# Point mutations in a minibinder against a Mytilus HEPN domain protein

The target is a DZIP3-like HEPN domain-containing protein from Mytilus, possibly a single domain of it: MLIFTAVRLKREEHQPVRNSELTTDEVNYLRMIHLLVRVACPVVRMYFDKEIQPDQLRKTLDKYRSEMVTRYRKKDTIINDSQWSLLYGPYIGQKVTSNDFDIRLMTYLLSTLAHIEVGDVYPVYSNTSIHAMLSRIQLISNETLRNFEGKLSGYKFNKNWDCIGQTDFLC

The starting design is a 73-residue minibinder: MTKEEKEKLRRRIWKTYLDVKKDFPDGVGGDVKKYEVDDDGAYFLFQVKAEYLDEFLEFLIELAKEVRKVLNE

Computed backbone of the complex, before any changes:
């Protein structure tokens, strides 16, 4: 199974830090990336495959092709060109597998193909529904992707880790 | 940063990635599907097999250290 992950490595800007050393916050950023791909992504994939069975994935994508093409042309989608080729490449009957999907693609497809609400606001902590758990994972994934500083406090890391662990328990 | 300086930096960081990759078992450094360098640093889109994910974290930490040296020169 192939895992895709984006990593940003930054120039030191304002703090005197040893040139060859990473701060704890910088290591936490890398640990967060690893946690997302090692733990969160498999959990989301397990739920994804339950909702959109692997042997139905090609058919489901083809059923929604017209809507997906419209969103892609309008740039009303998170799907990049590489991911678009995975879903709707040039070959007739091209095989597709959720094993090639990242968290963002899987939550997007759950929303668009299976009509499962995945929100963009952190649900209240007591909400243990599957859609609340998917929303937390998507938010953490998006925040990590948009983390241009490449730093994550220990507090935020532990909070994110607890969220991901909560989802793993419910599955 | 000039266009010429940016391209030189881009090549140096890529060499750094290749050098760090050699210090790890085959497959741990993955494949790079997208690579960009700007004034703030470097961006990598990695493709890695799930079986190497634990070692991949160690690789990322080492890569970040070595790239930091290049960026801070």
């Amino acid at each position: 199974m192939l895992i895709f992950t984006a990593v940003r490595l930054k120039r030191e800007e304002h703090q005197p830090v040893r040139n060859s050393e990473l701060t704890t916050d910088e290591v936490n950023y890398l640990r967060m990336i690893h946690l997302l791909v090692r733990v969160a992504c498999p959990v989301v994939r397990m739920y994804f495959d339950k909702e959109i069975q692997p042997d139905q994935l090609r058919k489901t994508l083809d059923k929604y092709r017209s809507e997906m093409v419209t969103r892609y042309r309008k740039k009303d989608t998170i799907i990049n060109d590489s991911q678009w080729s995975l879903l709707y490449g040039p070959y007739i009957g091209q095989k597709v597998t959720s094993n090639d999907f990242d968290i963002r693609l899987m939550t997007y497809l759950l929303s668009t193909l299976a009509h499962i609400e995945v929100g963009d606001v952190y649900p209240v902590y007591s909400n243990t529904s599957i859609h609340a758990m998917l929303s937390r994972i998507q938010l953490i994934s998006n925040e990590t992707l948009r983390n241009f500083e490449g730093k994550l406090s220990g507090y935020k890391f532990n909070k994110n880790w607890d969220c991901i662990g909560q989802t793993d328990f419910l599955c | 940063m000039t266009k010429e300086e940016k391209e030189k930096l881009r090549r140096r960081i890529w060499k750094t990635y290749l050098d760090v990759k050699k210090d790890f078992p085959d497959g741990v450094g993955g494949d790079v599907k997208k690579y960009e360098v700007d004034d703030d640093g470097a961006y990598f889109l990695f493709q890695v097999k799930a079986e190497y994910l634990d070692e991949f974290l160690e690789f990322l930490i080492e890569l970040a250290k070595e790239v930091r040296k290049v960026l801070n020169e």

The site combines a strand near the target's N-terminus with an adjacent loop and helical surface. The binder's second strand pairs with the target strand through backbone hydrogen bonds. Its second helix lies across hydrophobic target residues, including Ile3, Val7, Leu9 and Leu30, and reaches the charged Glu26 and Arg38. All structures and binding effects described here are predicted by computation, and none is measured in a laboratory.

## Lys49→Asn

Replacing Lys49 with asparagine in the binder's second strand leaves predicted affinity about the same. Either side chain only grazes target Met1 and Leu2. A few contacts shift elsewhere with no net effect, and the starting design is retained.

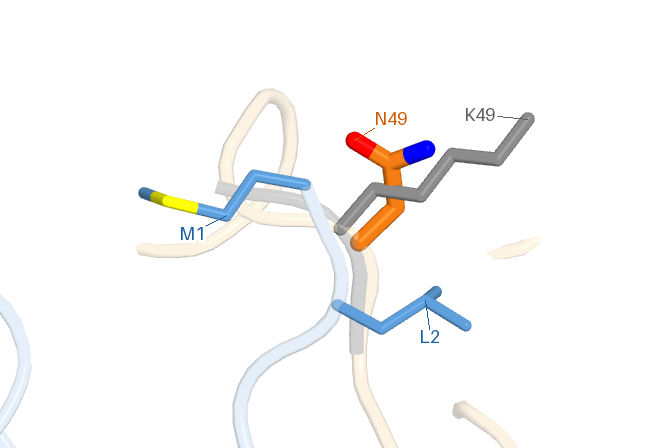
Binder Lys49→Asn beside target Met1 and Leu2, with the old side chain gray, the new one orange and target residues blue. Each close-up shows one of several predicted models, with close polar atoms joined by dashes; only those that persist from model to model count as bonds in the text.

## Phe56→His

In the binder's second helix, Phe56→His is predicted to strengthen binding. Phenylalanine rests against target Thr5, and histidine keeps that contact while adding a hydrogen bond to it. A polar ring probably suits the threonine hydroxyl better than a hydrocarbon ring does. This mutant becomes the best design so far.

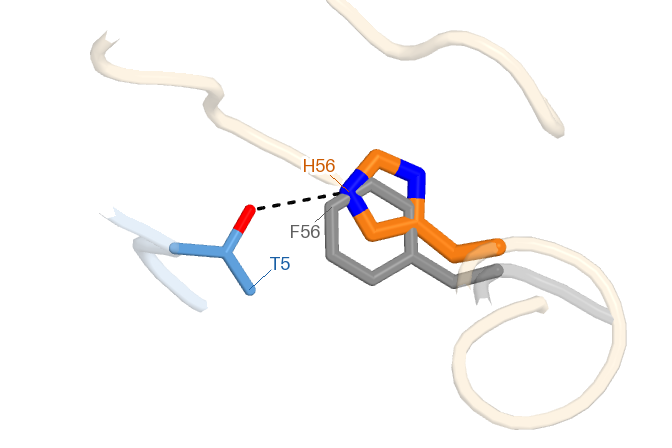
Binder Phe56→His with target Thr5.

## Tyr35→Phe

Predicted binding is essentially unchanged by Tyr35→Phe, in the binder's first strand. Neither ring makes a lasting contact with the target, so the lost hydroxyl appears to have no role at the interface. The mutation is not kept.

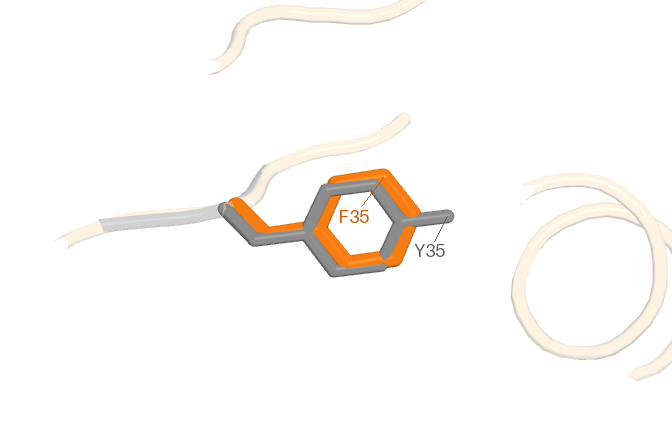
Binder Tyr35→Phe, with no target residue near enough to be drawn.

## Leu53→Tyr

With Leu53→Tyr in the binder's second helix, predicted affinity decreases sharply. Leucine sits among target Ile3, His34, Val37 and Arg38, and its backbone hydrogen-bonds to His34. The mutant cannot be placed reliably on the target, so its contacts are unknown. Tyrosine may be too bulky and polar for this space, and leucine stays.

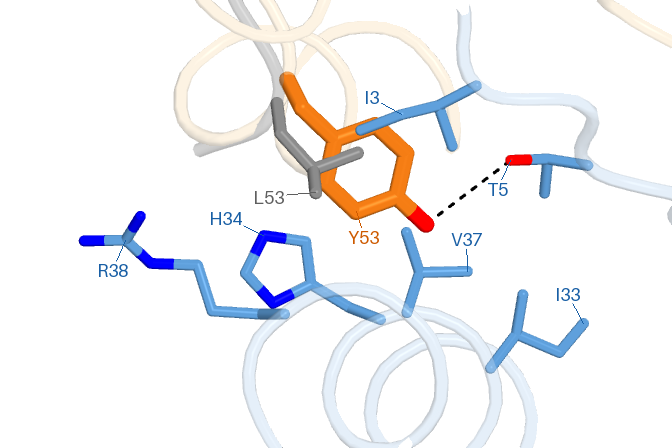
Binder Leu53→Tyr among target Ile3, His34, Val37 and Arg38.

## Lys69→Asn

Near the end of the same helix, Lys69→Asn makes no appreciable difference to predicted binding. Asparagine preserves lysine's contact with target Ser20 and adds a hydrogen bond to its backbone. That bond may merely replace one with water. The best design so far keeps Lys69.

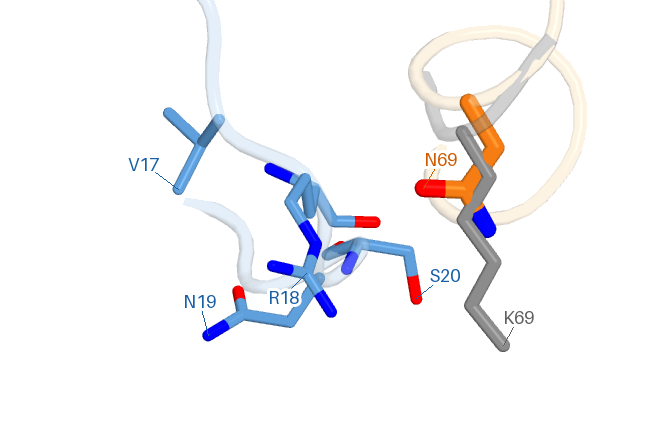
Binder Lys69→Asn near target Val17, Arg18, Asn19 and Ser20.

## Asp54→Ala

The second-helix mutation Asp54→Ala is predicted to weaken binding. Aspartate forms a salt bridge with target Arg38 and a hydrogen bond with target His34, whereas alanine has no persistent contact. Losing the carboxylate that serves both partners is the likely cost, and Asp54 is retained.

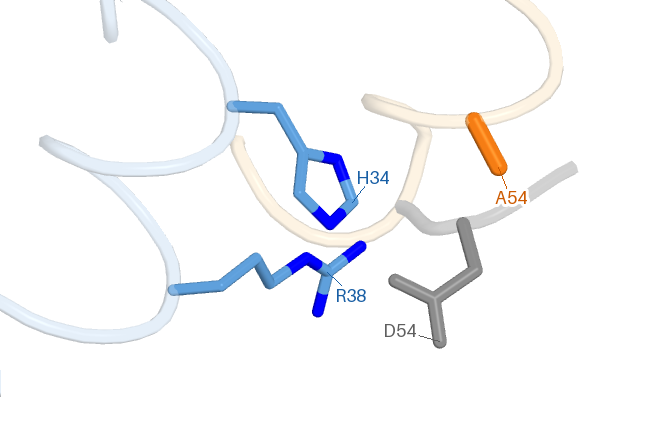
Binder Asp54→Ala with target His34 and Arg38.

## Ala64→Phe

Predicted binding is weaker when Ala64, midway along the binder's second helix, becomes phenylalanine. Alanine touches target Leu22, and the ring also reaches target Val7 and Leu9. However, binder Leu53 loses its contact with target Ile3, suggesting that the added bulk shifts the helix. The mutant is set aside.

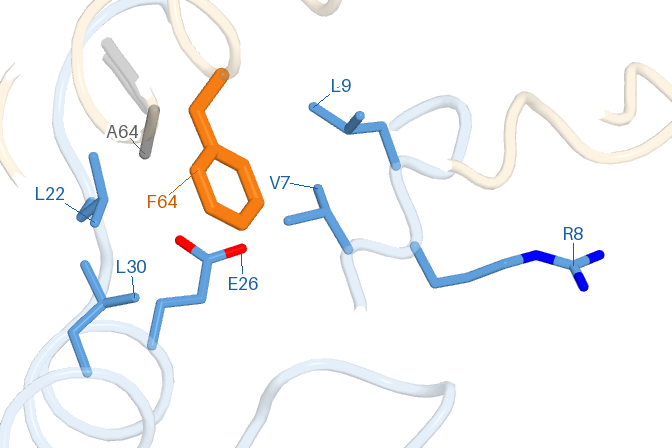
Binder Ala64→Phe amid target Val7, Leu9, Leu22, Glu26 and Leu30.

## Lys49→Tyr

Predicted affinity holds steady with Lys49→Tyr in the binder's second strand. Tyrosine lies against target Leu2, which lysine only brushes, but the closer contact brings no evident benefit. Lys49 remains.

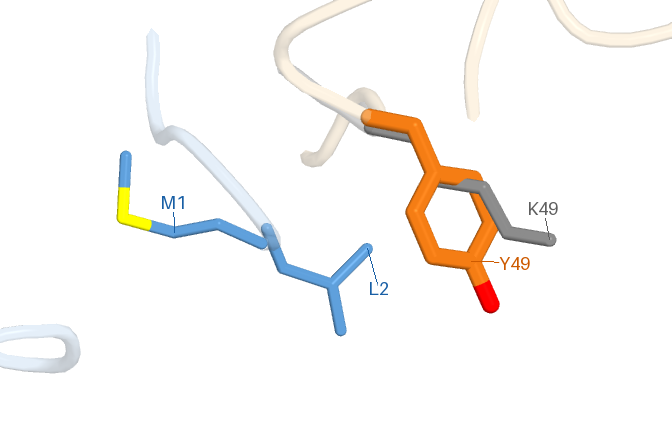
Binder Lys49→Tyr beside target Met1 and Leu2.

## Ile61→Gly

Predicted affinity increases with Ile61→Gly, which removes a side chain from the binder's second helix. Isoleucine makes only marginal contact with target Leu22, Val27 and Leu30, and glycine just skims Leu22. Binder Leu60 now reaches target Leu30, while binder Leu53 loses contact with target Arg38.

Glycine usually destabilizes helices, but here removing the branched side chain may let the helix settle better against the target. This mutant, which also carries His56, is now the best design so far.

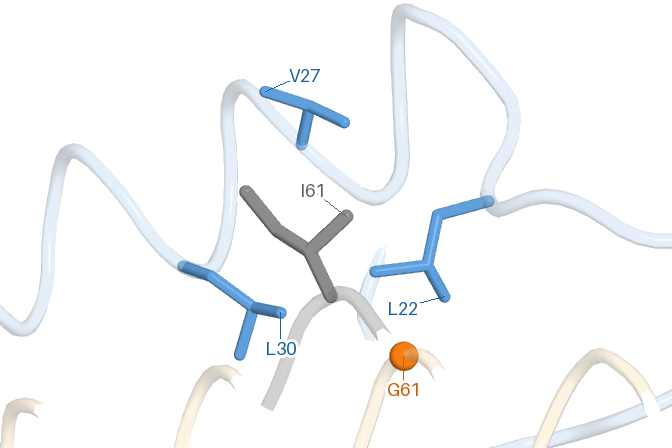
Binder Ile61→Gly with target Leu22, Val27 and Leu30.

## Leu53→Ala

Shortening binder Leu53 to alanine makes predicted binding much weaker. Leucine spans target Ile3, His34 and Val37, whereas alanine scarcely reaches His34. Some contacts form elsewhere, but binder Leu57, Leu60 and Ala64 lose target His34, Leu30 and Leu22, respectively. Leucine seems to anchor this end of the binder helix between the target's strand and helix, and it is kept.

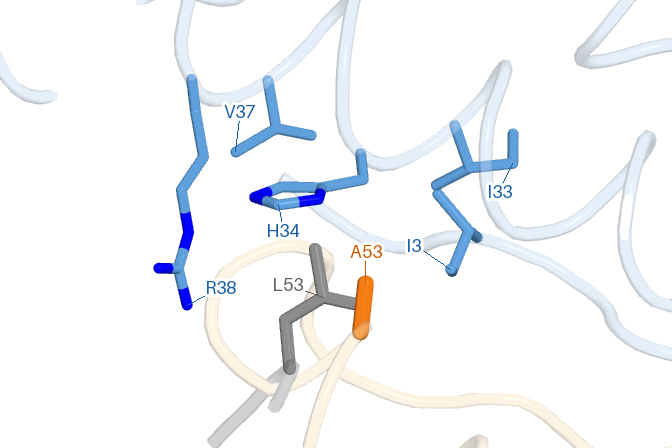
Binder Leu53→Ala among target Ile3, Ile33, His34, Val37 and Arg38.

## Phe44→Leu

In the binder's second strand, Phe44→Leu is predicted to weaken binding greatly. The backbone hydrogen bond to target Val7 survives, and leucine adds side-chain contact with it. Binder Leu45 loses target Ala6, but other contacts appear, including a salt bridge from binder Asp38 to target Arg8.

These changes do not explain so large a loss. The aromatic ring may support the binder's own fold. The mutation is not carried forward.

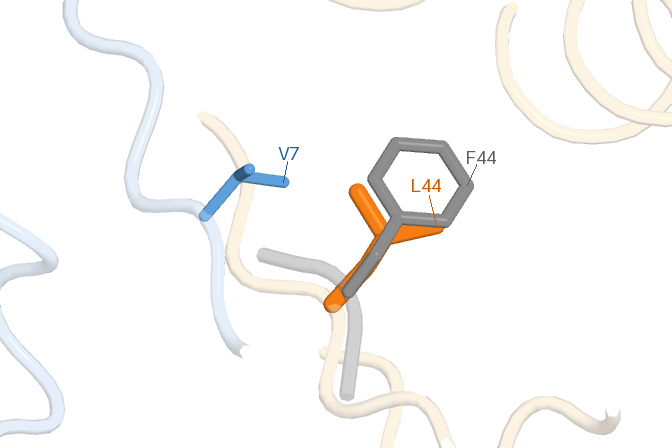
Binder Phe44→Leu with target Val7.

## Phe46→Tyr

A large decrease in predicted affinity follows Phe46→Tyr, two positions along the same strand. Both residues make the same backbone hydrogen bond to target Thr5, and contacts elsewhere are only gained, so the interface offers no clear cause. The added hydroxyl may be buried without a polar partner. Phe46 stays.

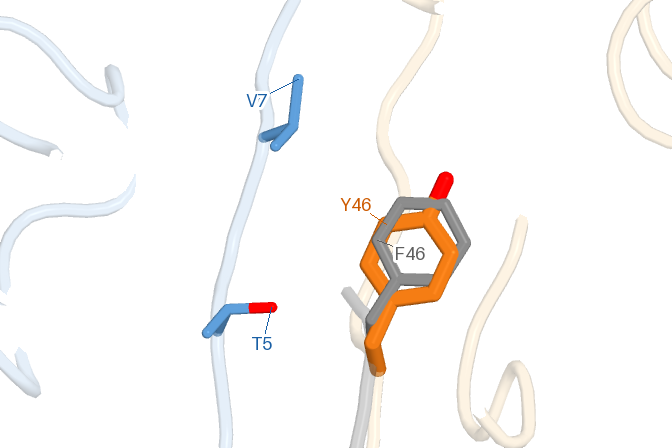
Binder Phe46→Tyr with target Thr5 and Val7.

## Lys49→Asp

The charge reversal Lys49→Asp leaves predicted binding about where it was. Aspartate, like lysine, sits at the fringe of target Met1 and Leu2. Together with the asparagine and tyrosine mutants, this suggests that the side chain here matters little. The best design so far is unchanged.

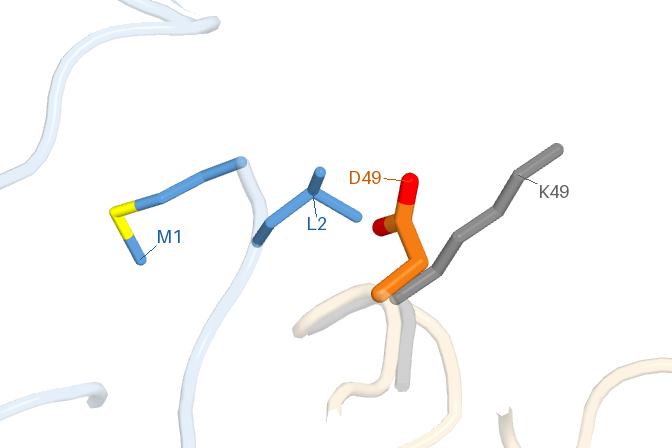
Binder Lys49→Asp beside target Met1 and Leu2.

## Leu57→Phe

Predicted binding is stronger with Leu57→Phe in the binder's second helix. Phenylalanine keeps leucine's contacts with target Leu30 and His34 and extends to target Ile33. Binder Phe46 also gains contact with target Val7, although binder Arg68 loses target Asn19. The ring probably fills spare hydrophobic space along the target helix. Phe57 joins His56 and Gly61 in the best design so far.

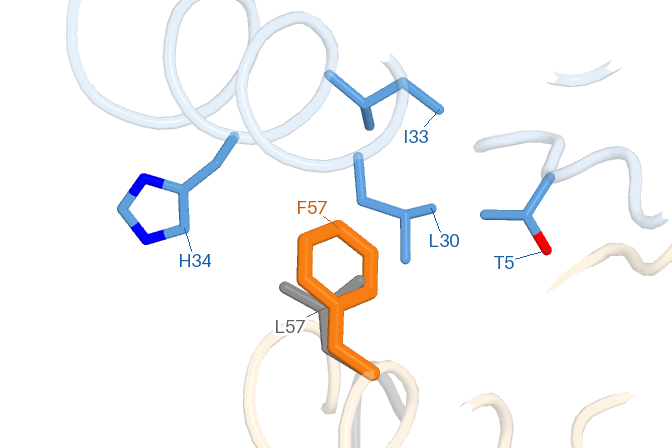
Binder Leu57→Phe with target Thr5, Leu30, Ile33 and His34.

## Arg68→Met

Late in the binder's second helix, Arg68→Met decreases predicted affinity steeply. Arginine forms a salt bridge with target Glu26 and a hydrogen bond to the backbone of target Glu21. Methionine makes neither and lies against target Leu9, Asn19 and Ser20 instead. Binder Phe46, Val48 and Leu53 also lose contacts, so arginine's polar bonds may help position the whole binder. Arg68 is retained.

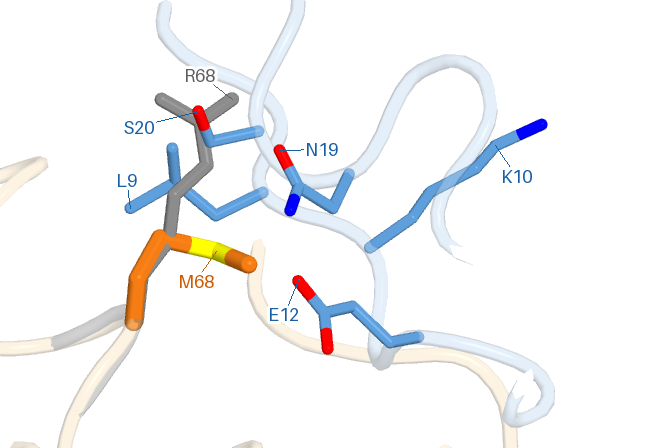
Binder Arg68→Met near target Leu9, Asn19 and Ser20, with the old binder laid onto the new pose.

## Ala64→Leu

Enlarging binder Ala64 to leucine is predicted to weaken binding. In the best design so far, alanine touches target Leu9, and leucine adds target Val7 and Leu22. Binder Leu53 regains target Arg38, but binder Leu60 loses target Leu30. As with phenylalanine here, a larger side chain appears to disturb how the helix sits. Alanine is kept.

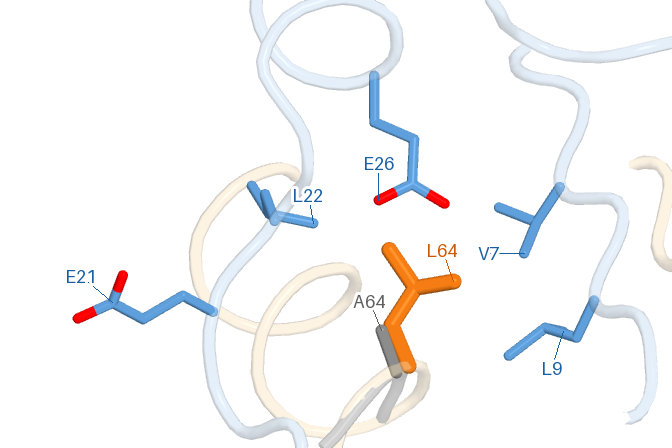
Binder Ala64→Leu amid target Val7, Leu9, Glu21, Leu22 and Glu26.

## Leu53→Phe

Predicted affinity decreases when binder Leu53 becomes phenylalanine. The ring keeps target Ile3 and His34 but exchanges Val37 for Leu30 and Ile33. Binder Phe57 in turn moves from target Ile33 and His34 toward Leu22 and Val27, suggesting that the two rings compete for space. Leucine, favored over alanine and both aromatic replacements, remains.

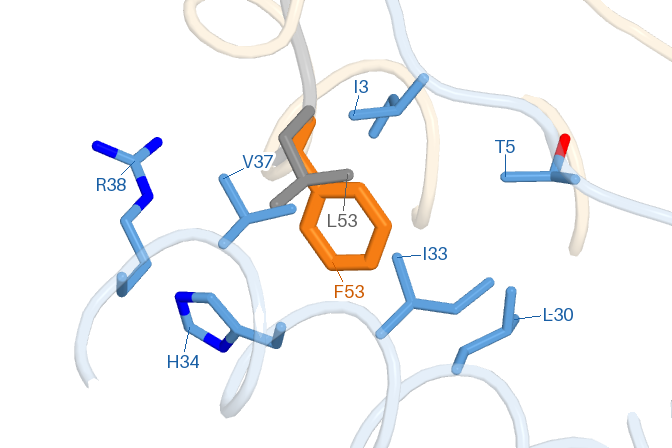
Binder Leu53→Phe among target Ile3, Leu30, Ile33, His34 and Val37.

## The design with Phe56→His, Leu57→Phe and Ile61→Gly

The best design overall carries these three mutations: MTKEEKEKLRRRIWKTYLDVKKDFPDGVGGDVKKYEVDDDGAYFLFQVKAEYLDEHFEFLGELAKEVRKVLNE

Its predicted binding is much stronger than that of the starting design, and its interface is modelled with confidence.

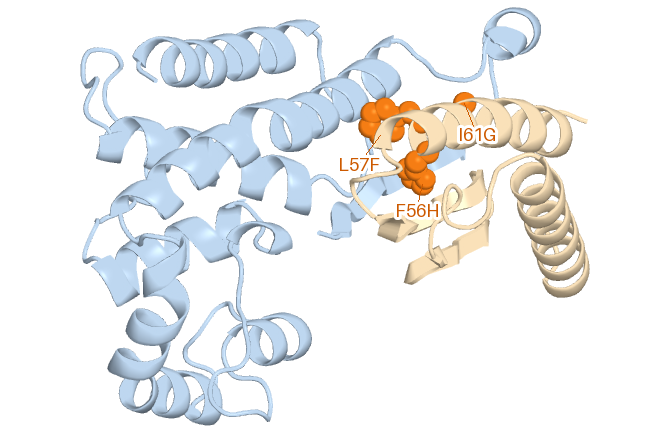
The final complex, with the target pale blue, the binder pale orange and the side chains that differ from the start as orange spheres.

## What the predictions favor

The predictions favor a binder strand that pairs with the target's N-terminal segment, here through the backbones of binder Asp40, Ala42, Phe44, Phe46, Val48 and Ala50. Phenylalanine is strongly preferred over leucine at position 44 and over tyrosine at 46, although the contacts do not show why.

On the binder helix, they favor leucine at 53 and phenylalanine at 57 against the target's hydrophobic surface, and histidine at 56 to hydrogen-bond with target Thr5. Salt bridges flank this patch, joining binder Asp54 to target Arg38 and binder Arg68 to target Glu26. Small residues do best at binder positions 61 and 64, while the mutations tried at 35, 49 and 69 make little difference.

The changes to avoid are removing either salt bridge, shrinking or enlarging binder Leu53, and adding bulk at binder position 64, where extra contacts come with weaker predicted binding.